Mutating a nanobody against a DUF2442 domain-containing protein

The target is a DUF2442 domain-containing protein from Rubrivirga.

Target sequence: MALRTIVSARPAHEGVLHVRFASGEERLFDTRPFQRSDFFQRLADPGYFAQVRVEAGTVTWPEGHDFDPGTVFARGEEVGASAGRAR

Starting nanobody, numbered sequentially along the chain: EVQLVESGGGLVQAGGSLGLSCSASGLVFLIKSMGWYRQAPGKQREFVARIKRDGRLFYADTVKGRFTISRDNAKNTVYLQMNSLKPEDTAVYYCSSGVSPFIFYWGQGTLVTVSS

Backbone model:
């Protein structure tokens, strides 16, 4: 979990981040399930969502929204070789 | 299982100052952040300020330089010092406490009225 340091993040599409970890792994992290909460509903605003930054190894927004990087890794959909493909 | 109680709201003249406090009780060791939101009549609740467990501070652009959030961890209390108040700061101010991505607690709110 602590080894899942995020080094870059950007919006991929509405409510979804493309993140890269220090390991080189890339994931698509869907924030929309969290947006149903009073706290995270702010992320539904595309202008605000686009202000994401990486701070202290995780994704952070200007009003202090953030996600644990282990959660981002665990819930993220793998990108690169064959995202979403099962054998 | 966190309870939040705000206090300090009232009527104040434009340009004045007011301090709010919010006491947390219950399972306070679960708290990862505490913050303030406000809601004016007919408007959506908006973010004001937040303090994280690690000490990072966040402010809405509309209050930067005028409002200061601080915390006393021994008392599980967060404070909002509001200076240079304007009529547009009139709102019900709510304390919030974040425990997890899905679990947030809210106080009942305290009314701040800023008269011209």

Every structure here is computed, and every effect on binding is judged from those models rather than measured.

1. We begin with F58W in CDR2 and F102L in CDR3, which are predicted to render the binder less potent than the starting sequence. Originally, the binder's Phe58 rests against the target's Thr60, Glu63 and Gly64, while its Phe102 meets the target's Phe34. The variant cannot be placed reliably, so we have no new contacts to read and cannot say which mutation is responsible. We keep neither.

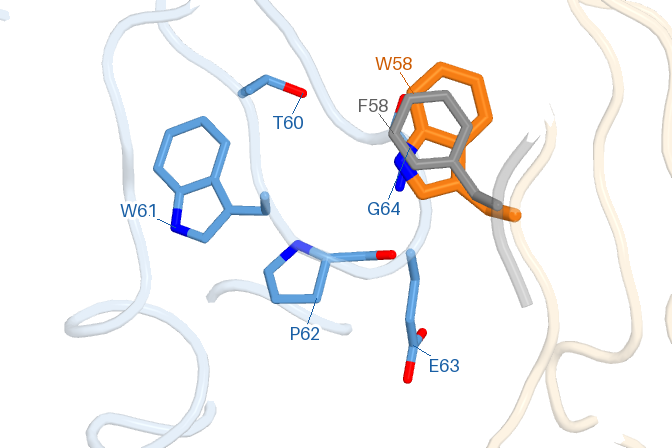
F58W beside target residues Thr60, Glu63 and Gly64, with the old side chain in gray, the new one in orange and the target's residues in blue. Here and below, any dashes link polar atoms that lie close in one sampled model; the discussion ignores those that don't recur across predictions.

2. Looking at F58K alone, the predicted verdict is strongly unfavorable compared with the parent sequence, our best design so far. Again the model settles on no dependable arrangement. The target's Gly64 has no side chain, so a flat ring can lie close to its backbone, and a flexible, charged lysine is probably a poor substitute. Phe58 stays.

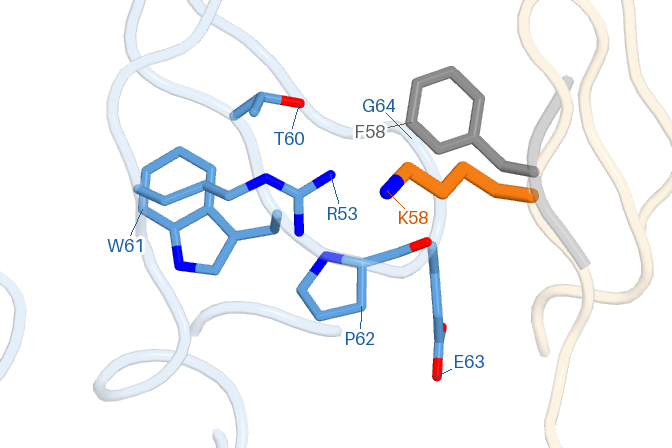
F58K with the target's Thr60, Glu63 and Gly64.

3. Next come K52H in CDR2 and F104D in CDR3, and predicted binding strength is higher than for the parent sequence. His52 keeps the hydrogen bond that Lys52 makes to the backbone of the target's Gly64, but gives up the salt bridge to its Asp66. Where Phe104 touches the target's Phe39 and Phe40, Asp104 stays against Phe39 and hydrogen bonds to the backbone of Asp38 and Phe39. The binder's Arg50 also loses a hydrogen bond to the target's Glu63 backbone. A carboxylate suits exposed backbone amides, which may explain the gain, but we cannot separate the two mutations. Both are carried forward.

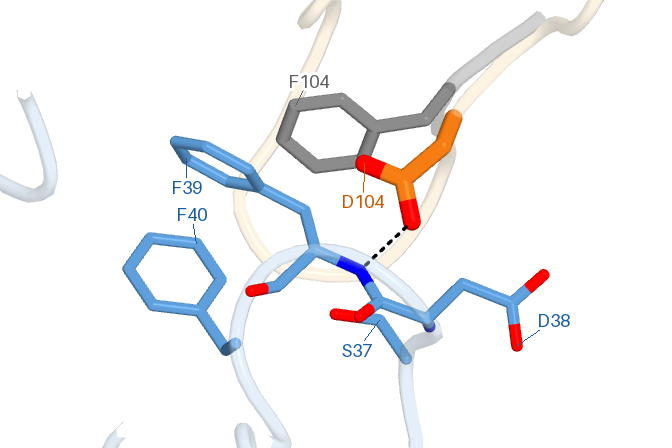
F104D with the target's Ser37, Asp38, Phe39 and Phe40.

4. One would expect the P101I variant, changed in CDR3, to bind about as tightly as the parent sequence. Pro101 touches the target's Phe34, and isoleucine extends that to Phe40 and Phe67. Elsewhere, the binder's His52 settles against the target's Gly64, and its Arg56 hydrogen bonds to Thr60. These additions bring no clear benefit, for reasons the contacts do not reveal. We retain proline.

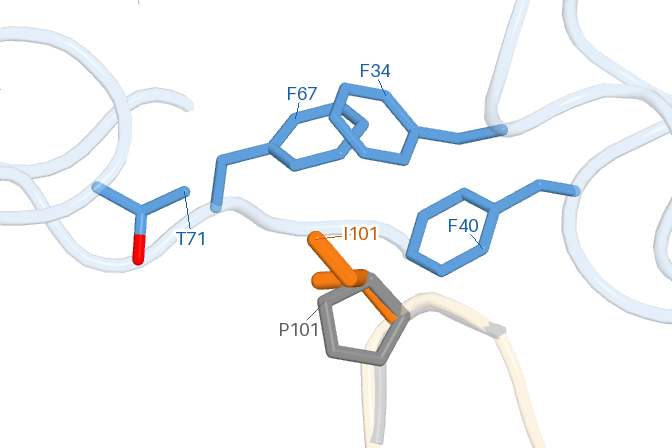
P101I among the target's Phe34, Phe40 and Phe67.

5. G98L, also in CDR3, may render the binder more potent than the parent sequence, according to the prediction. Gly98 has no lasting contact with the target, whereas leucine reaches the ring of the target's Phe39. The likely benefit is that a side chain now covers aromatic surface that glycine cannot reach. Leu98 joins the parent sequence.

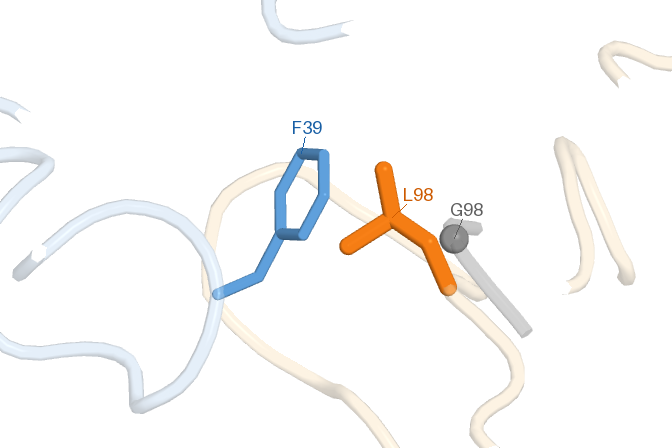
G98L next to the target's Phe39.

6. For R50V in CDR2 together with D104F, the computed verdict is strongly unfavorable. Arg50 lies against the target's Phe39, while the short valine only grazes Glu63 and Gly64. Phe104 still meets Phe39 and removes a charge near the target's Asp38, but it cannot make the aspartate's hydrogen bond to the Phe39 backbone.

The binder also shifts. Its Phe58 and Phe102 pick up the target's Pro62 and Phe40, respectively, while its Pro101 loses both the Phe34 contact and a backbone hydrogen bond to Ser37. Either mutation could drive this, and both are dropped.

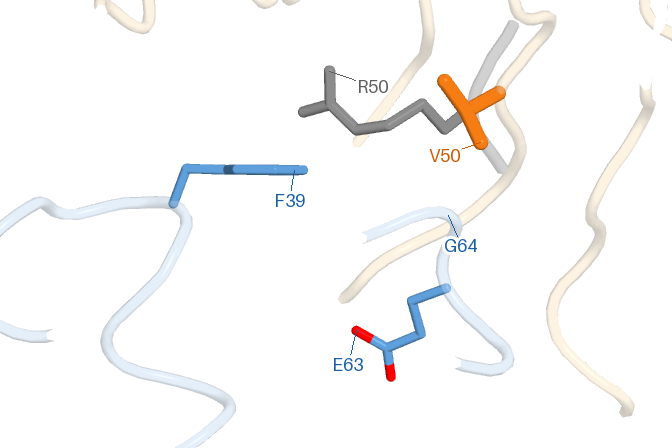
R50V with the target's Phe39, Glu63 and Gly64.

7. With F58Y, modelled binding strength seems lower than for the parent sequence. Tyrosine meets the same target residues as phenylalanine, namely Thr60, Glu63 and Gly64, and the binder's Phe102 gains a contact with the target's Pro33. The contacts do not explain the decline. One possibility is that the added hydroxyl gives up water without finding a partner. We stay with Phe58.

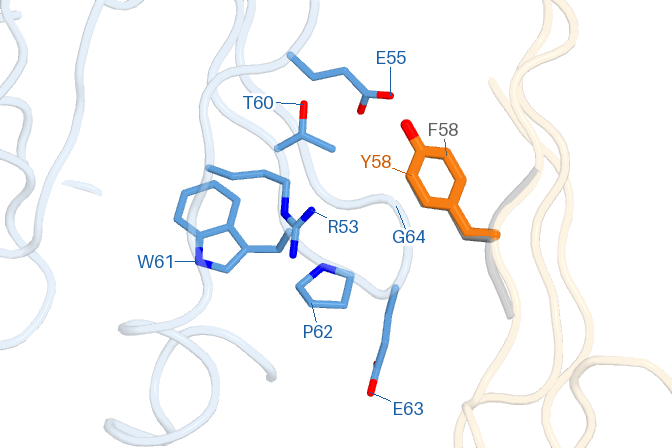
F58Y with the target's Thr60, Pro62, Glu63 and Gly64.

8. One would expect the variant carrying R50K and D104E to bind far more weakly than the parent sequence. Both charges are conserved. Lys50 keeps the contact with the target's Phe39, adds Gly64 and hydrogen bonds to the Glu63 backbone. Glu104 lies along the target's Ser37, Asp38 and Phe39, keeping the Phe39 backbone hydrogen bond and adding bonds to Ser37 and the Asp38 backbone, still close to Asp38's negative charge.

The binder's Pro101 does lose its backbone hydrogen bond to Ser37, but the contacts hardly account for so large a drop. A busier interface need not be a better one, and we discard the pair.

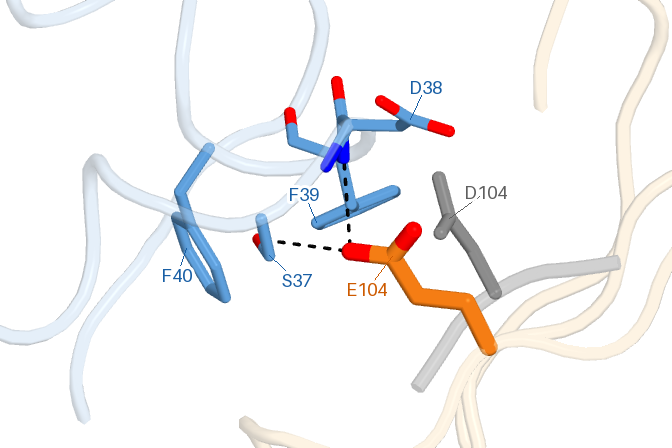
D104E with the target's Ser37, Asp38 and Phe39.

9. L98D is predicted to leave the binder about as potent as the parent sequence. Aspartate touches the target's Phe39, just as leucine does. This suggests that position 98 need not be hydrophobic, and that reaching the ring may be what counts. With no clear gain, Leu98 remains.

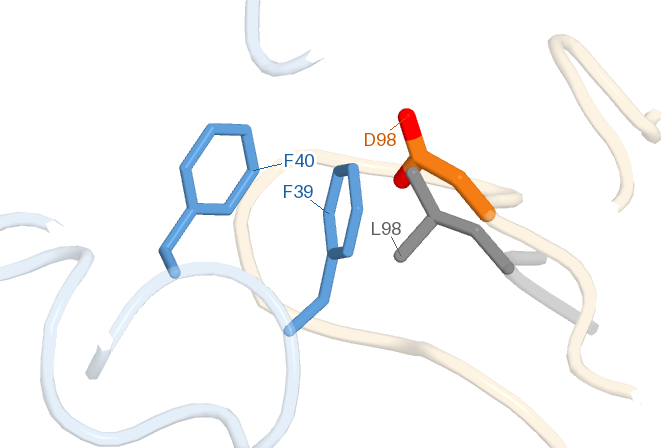
L98D near the target's Phe39 and Phe40.

10. Looking at R50K by itself, the predicted verdict is strongly unfavorable. Arg50 rests on the target's Phe39, but the lysine variant yields no trustworthy binding geometry. Positive charge alone appears insufficient, perhaps because arginine's flat guanidinium group suits an aromatic neighbor better. This mutation could account for the drop in round 8, leaving the effect of D104E unresolved. We keep arginine.

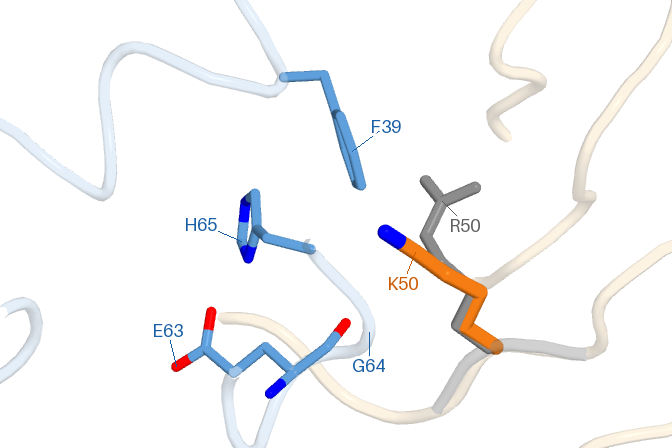
R50K, with the variant laid onto the earlier design's pose, beside the target's Phe39, Glu63 and Gly64.

11. Predicted binding strength for R50M is lower than for the parent sequence. Methionine preserves the contact with the target's Phe39 and also touches Gly64, and the penalty is smaller than with lysine. A long, uncharged side chain may replace some of arginine's packing without reproducing its flat, charged tip. Arg50 stays.

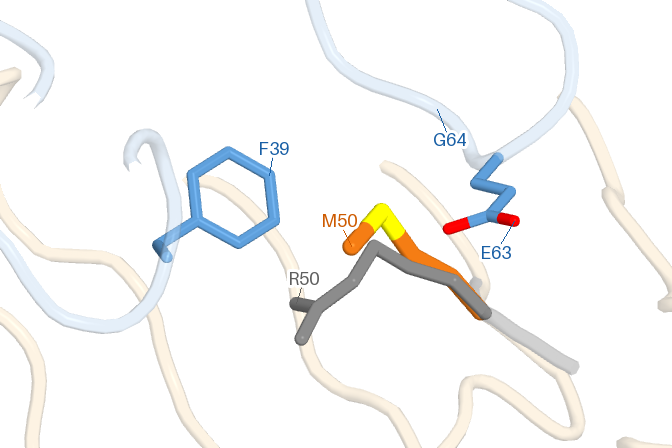
R50M with the target's Phe39, Glu63 and Gly64.

12. One would expect F58D to bind much more weakly than the parent sequence. The ring against the target's Thr60, Glu63 and Gly64 is gone, and the model cannot dock the variant with any certainty. Aspartate would bring a negative charge near Glu63, but lysine also fares badly here, so the missing ring is the simpler shared explanation. We set it aside.

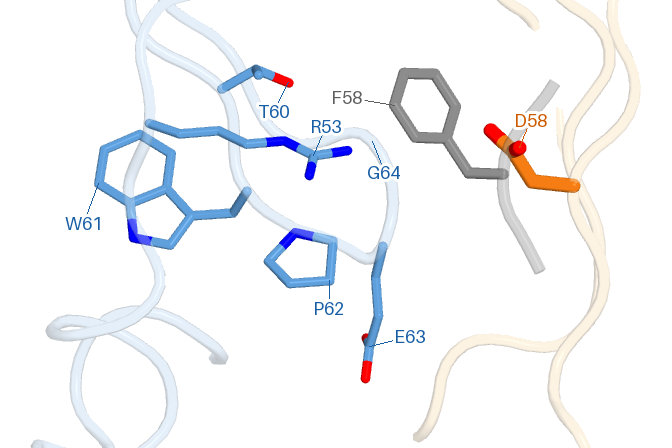
F58D with the target's Thr60, Glu63 and Gly64.

13. F58I may render the binder far less potent than the parent sequence, the prediction tells us. Its placement is too uncertain to show what becomes of the contacts with the target's Thr60, Glu63 and Gly64. Isoleucine is hydrophobic, but branched rather than flat, so we infer that shape matters on this patch. Phe58 is retained.

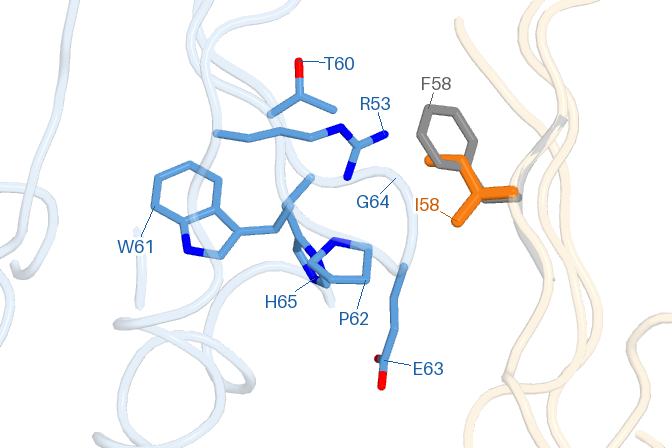
F58I, with the variant laid onto the earlier design's pose, beside the target's Thr60, Glu63 and Gly64.

14. For R50G, the modelled verdict is strongly unfavorable. Removing the side chain removes the contact with the target's Phe39, and glycine makes no consistent contact in its place. This probably leaves a gap in the interface. The parent sequence is unchanged.

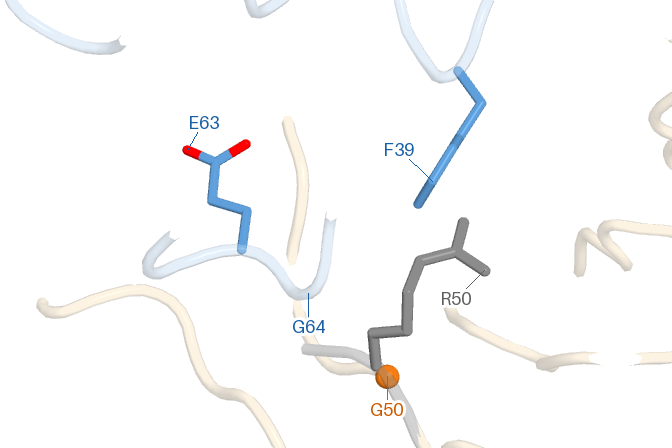
R50G with the target's Phe39, Glu63 and Gly64.

15. With L98E, computed binding strength is higher than for the parent sequence. Glutamate keeps leucine's contact with the target's Phe39, although it sits near the like charge of the target's Asp66. Elsewhere, the binder's Arg50 gains a contact with Gly64, its Pro101 gains Phe67, and its Asp104 regains a hydrogen bond to the Asp38 backbone.

Aspartate gives no such improvement, so charge alone is an unlikely cause. The longer side chain may help the surrounding residues seat better. We carry Glu98 forward.

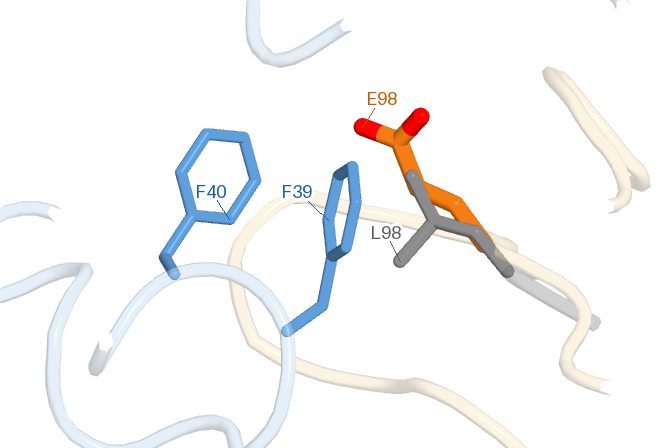
L98E near the target's Phe39 and Phe40.

16. We return to P101I, and one would expect it to bind about as tightly as the new parent sequence. Proline now touches the target's Phe34, Phe40 and Phe67, and isoleucine touches the same residues. Either nonpolar side chain seems adequate for this aromatic cluster, so Pro101 remains.

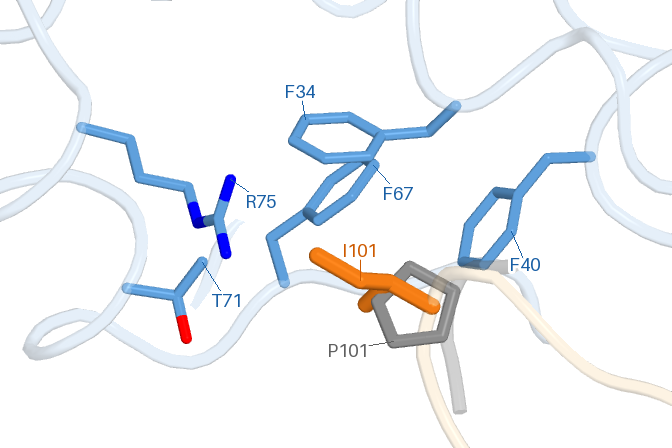
P101I among the target's Phe34, Phe40 and Phe67.

17. F58L combined with F102Q is predicted to render the binder far less potent than the parent sequence. Leu58 keeps the target's Thr60 and Gly64 but trades Glu63 for Glu55. Gln102 meets the target's Ser37, whereas Phe102 lies against Phe34 and Arg36.

The binder moves as well. Its Arg50 stops packing against Phe39 and Gly64 and hydrogen bonds to the Gly64 backbone instead, its His52 switches from that backbone to Asp66, and its Phe47 picks up Gly64. Losing both rings plausibly unseats it, though we cannot divide the blame. Neither mutation is kept.

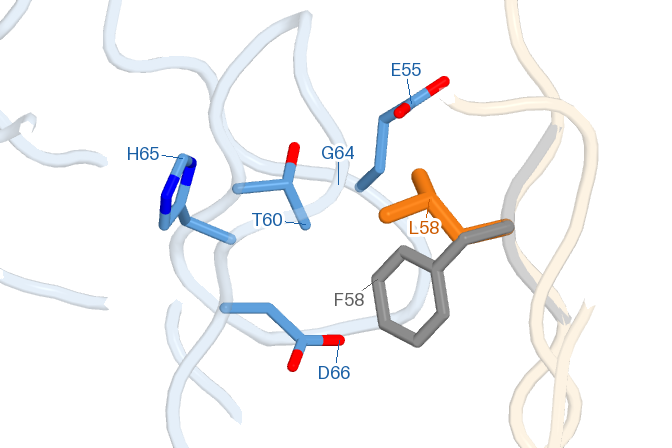
F58L, with the old binder laid onto the new pose, beside the target's Glu55, Thr60 and Gly64.

The best design is therefore the one from round 15, carrying K52H, G98E and F104D. It is predicted to bind far better than the starting nanobody, and its interface is modelled with confidence.

Final sequence: EVQLVESGGGLVQAGGSLGLSCSASGLVFLIKSMGWYRQAPGKQREFVARIHRDGRLFYADTVKGRFTISRDNAKNTVYLQMNSLKPEDTAVYYCSSEVSPFIDYWGQGTLVTVSS

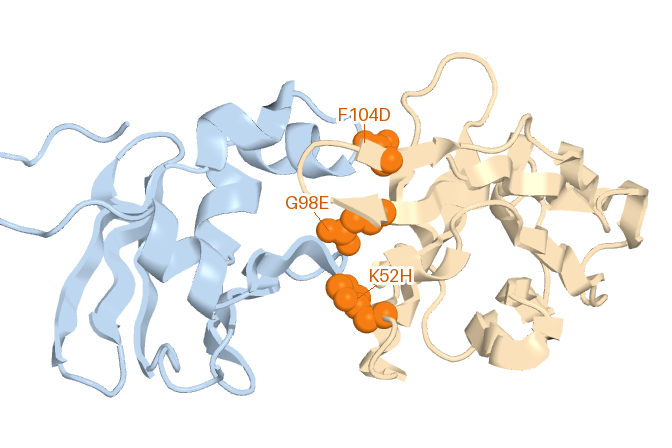
The whole final complex, with the target in pale blue, the binder in pale orange and the side chains that differ from the start as orange spheres.

So what does this target want? The predictions favor a binder that surrounds the target's helical Phe39 with Arg50, Glu98 and Asp104. At position 50 they favor arginine, with methionine costing less than lysine or glycine. At 98 they favor a side chain that reaches Phe39, and glutamate does best despite the nearby Asp66. Asp104 hydrogen bonds to the backbone of the target's Asp38 and Phe39, although its benefit is only seen together with His52.

Along the target's stretch from Thr60 to Asp66, the predictions favor phenylalanine at binder position 58, where even tyrosine falls short. His52 hydrogen bonds to the Gly64 backbone, and Arg56 forms a salt bridge with Asp66. The framework residues Phe47 and Trp106, never varied here, touch the target's Glu63 and Asp38, respectively.

For the target's Phe34, Phe40 and Phe67, proline or isoleucine serves at position 101. Phe102 covers Phe34 and Arg36, but it is never changed alone, so its importance is less certain. Above all, the predictions argue against replacing Arg50, putting charged or aliphatic side chains at 58, and assuming that a conservative swap is harmless or that extra contacts mean tighter binding.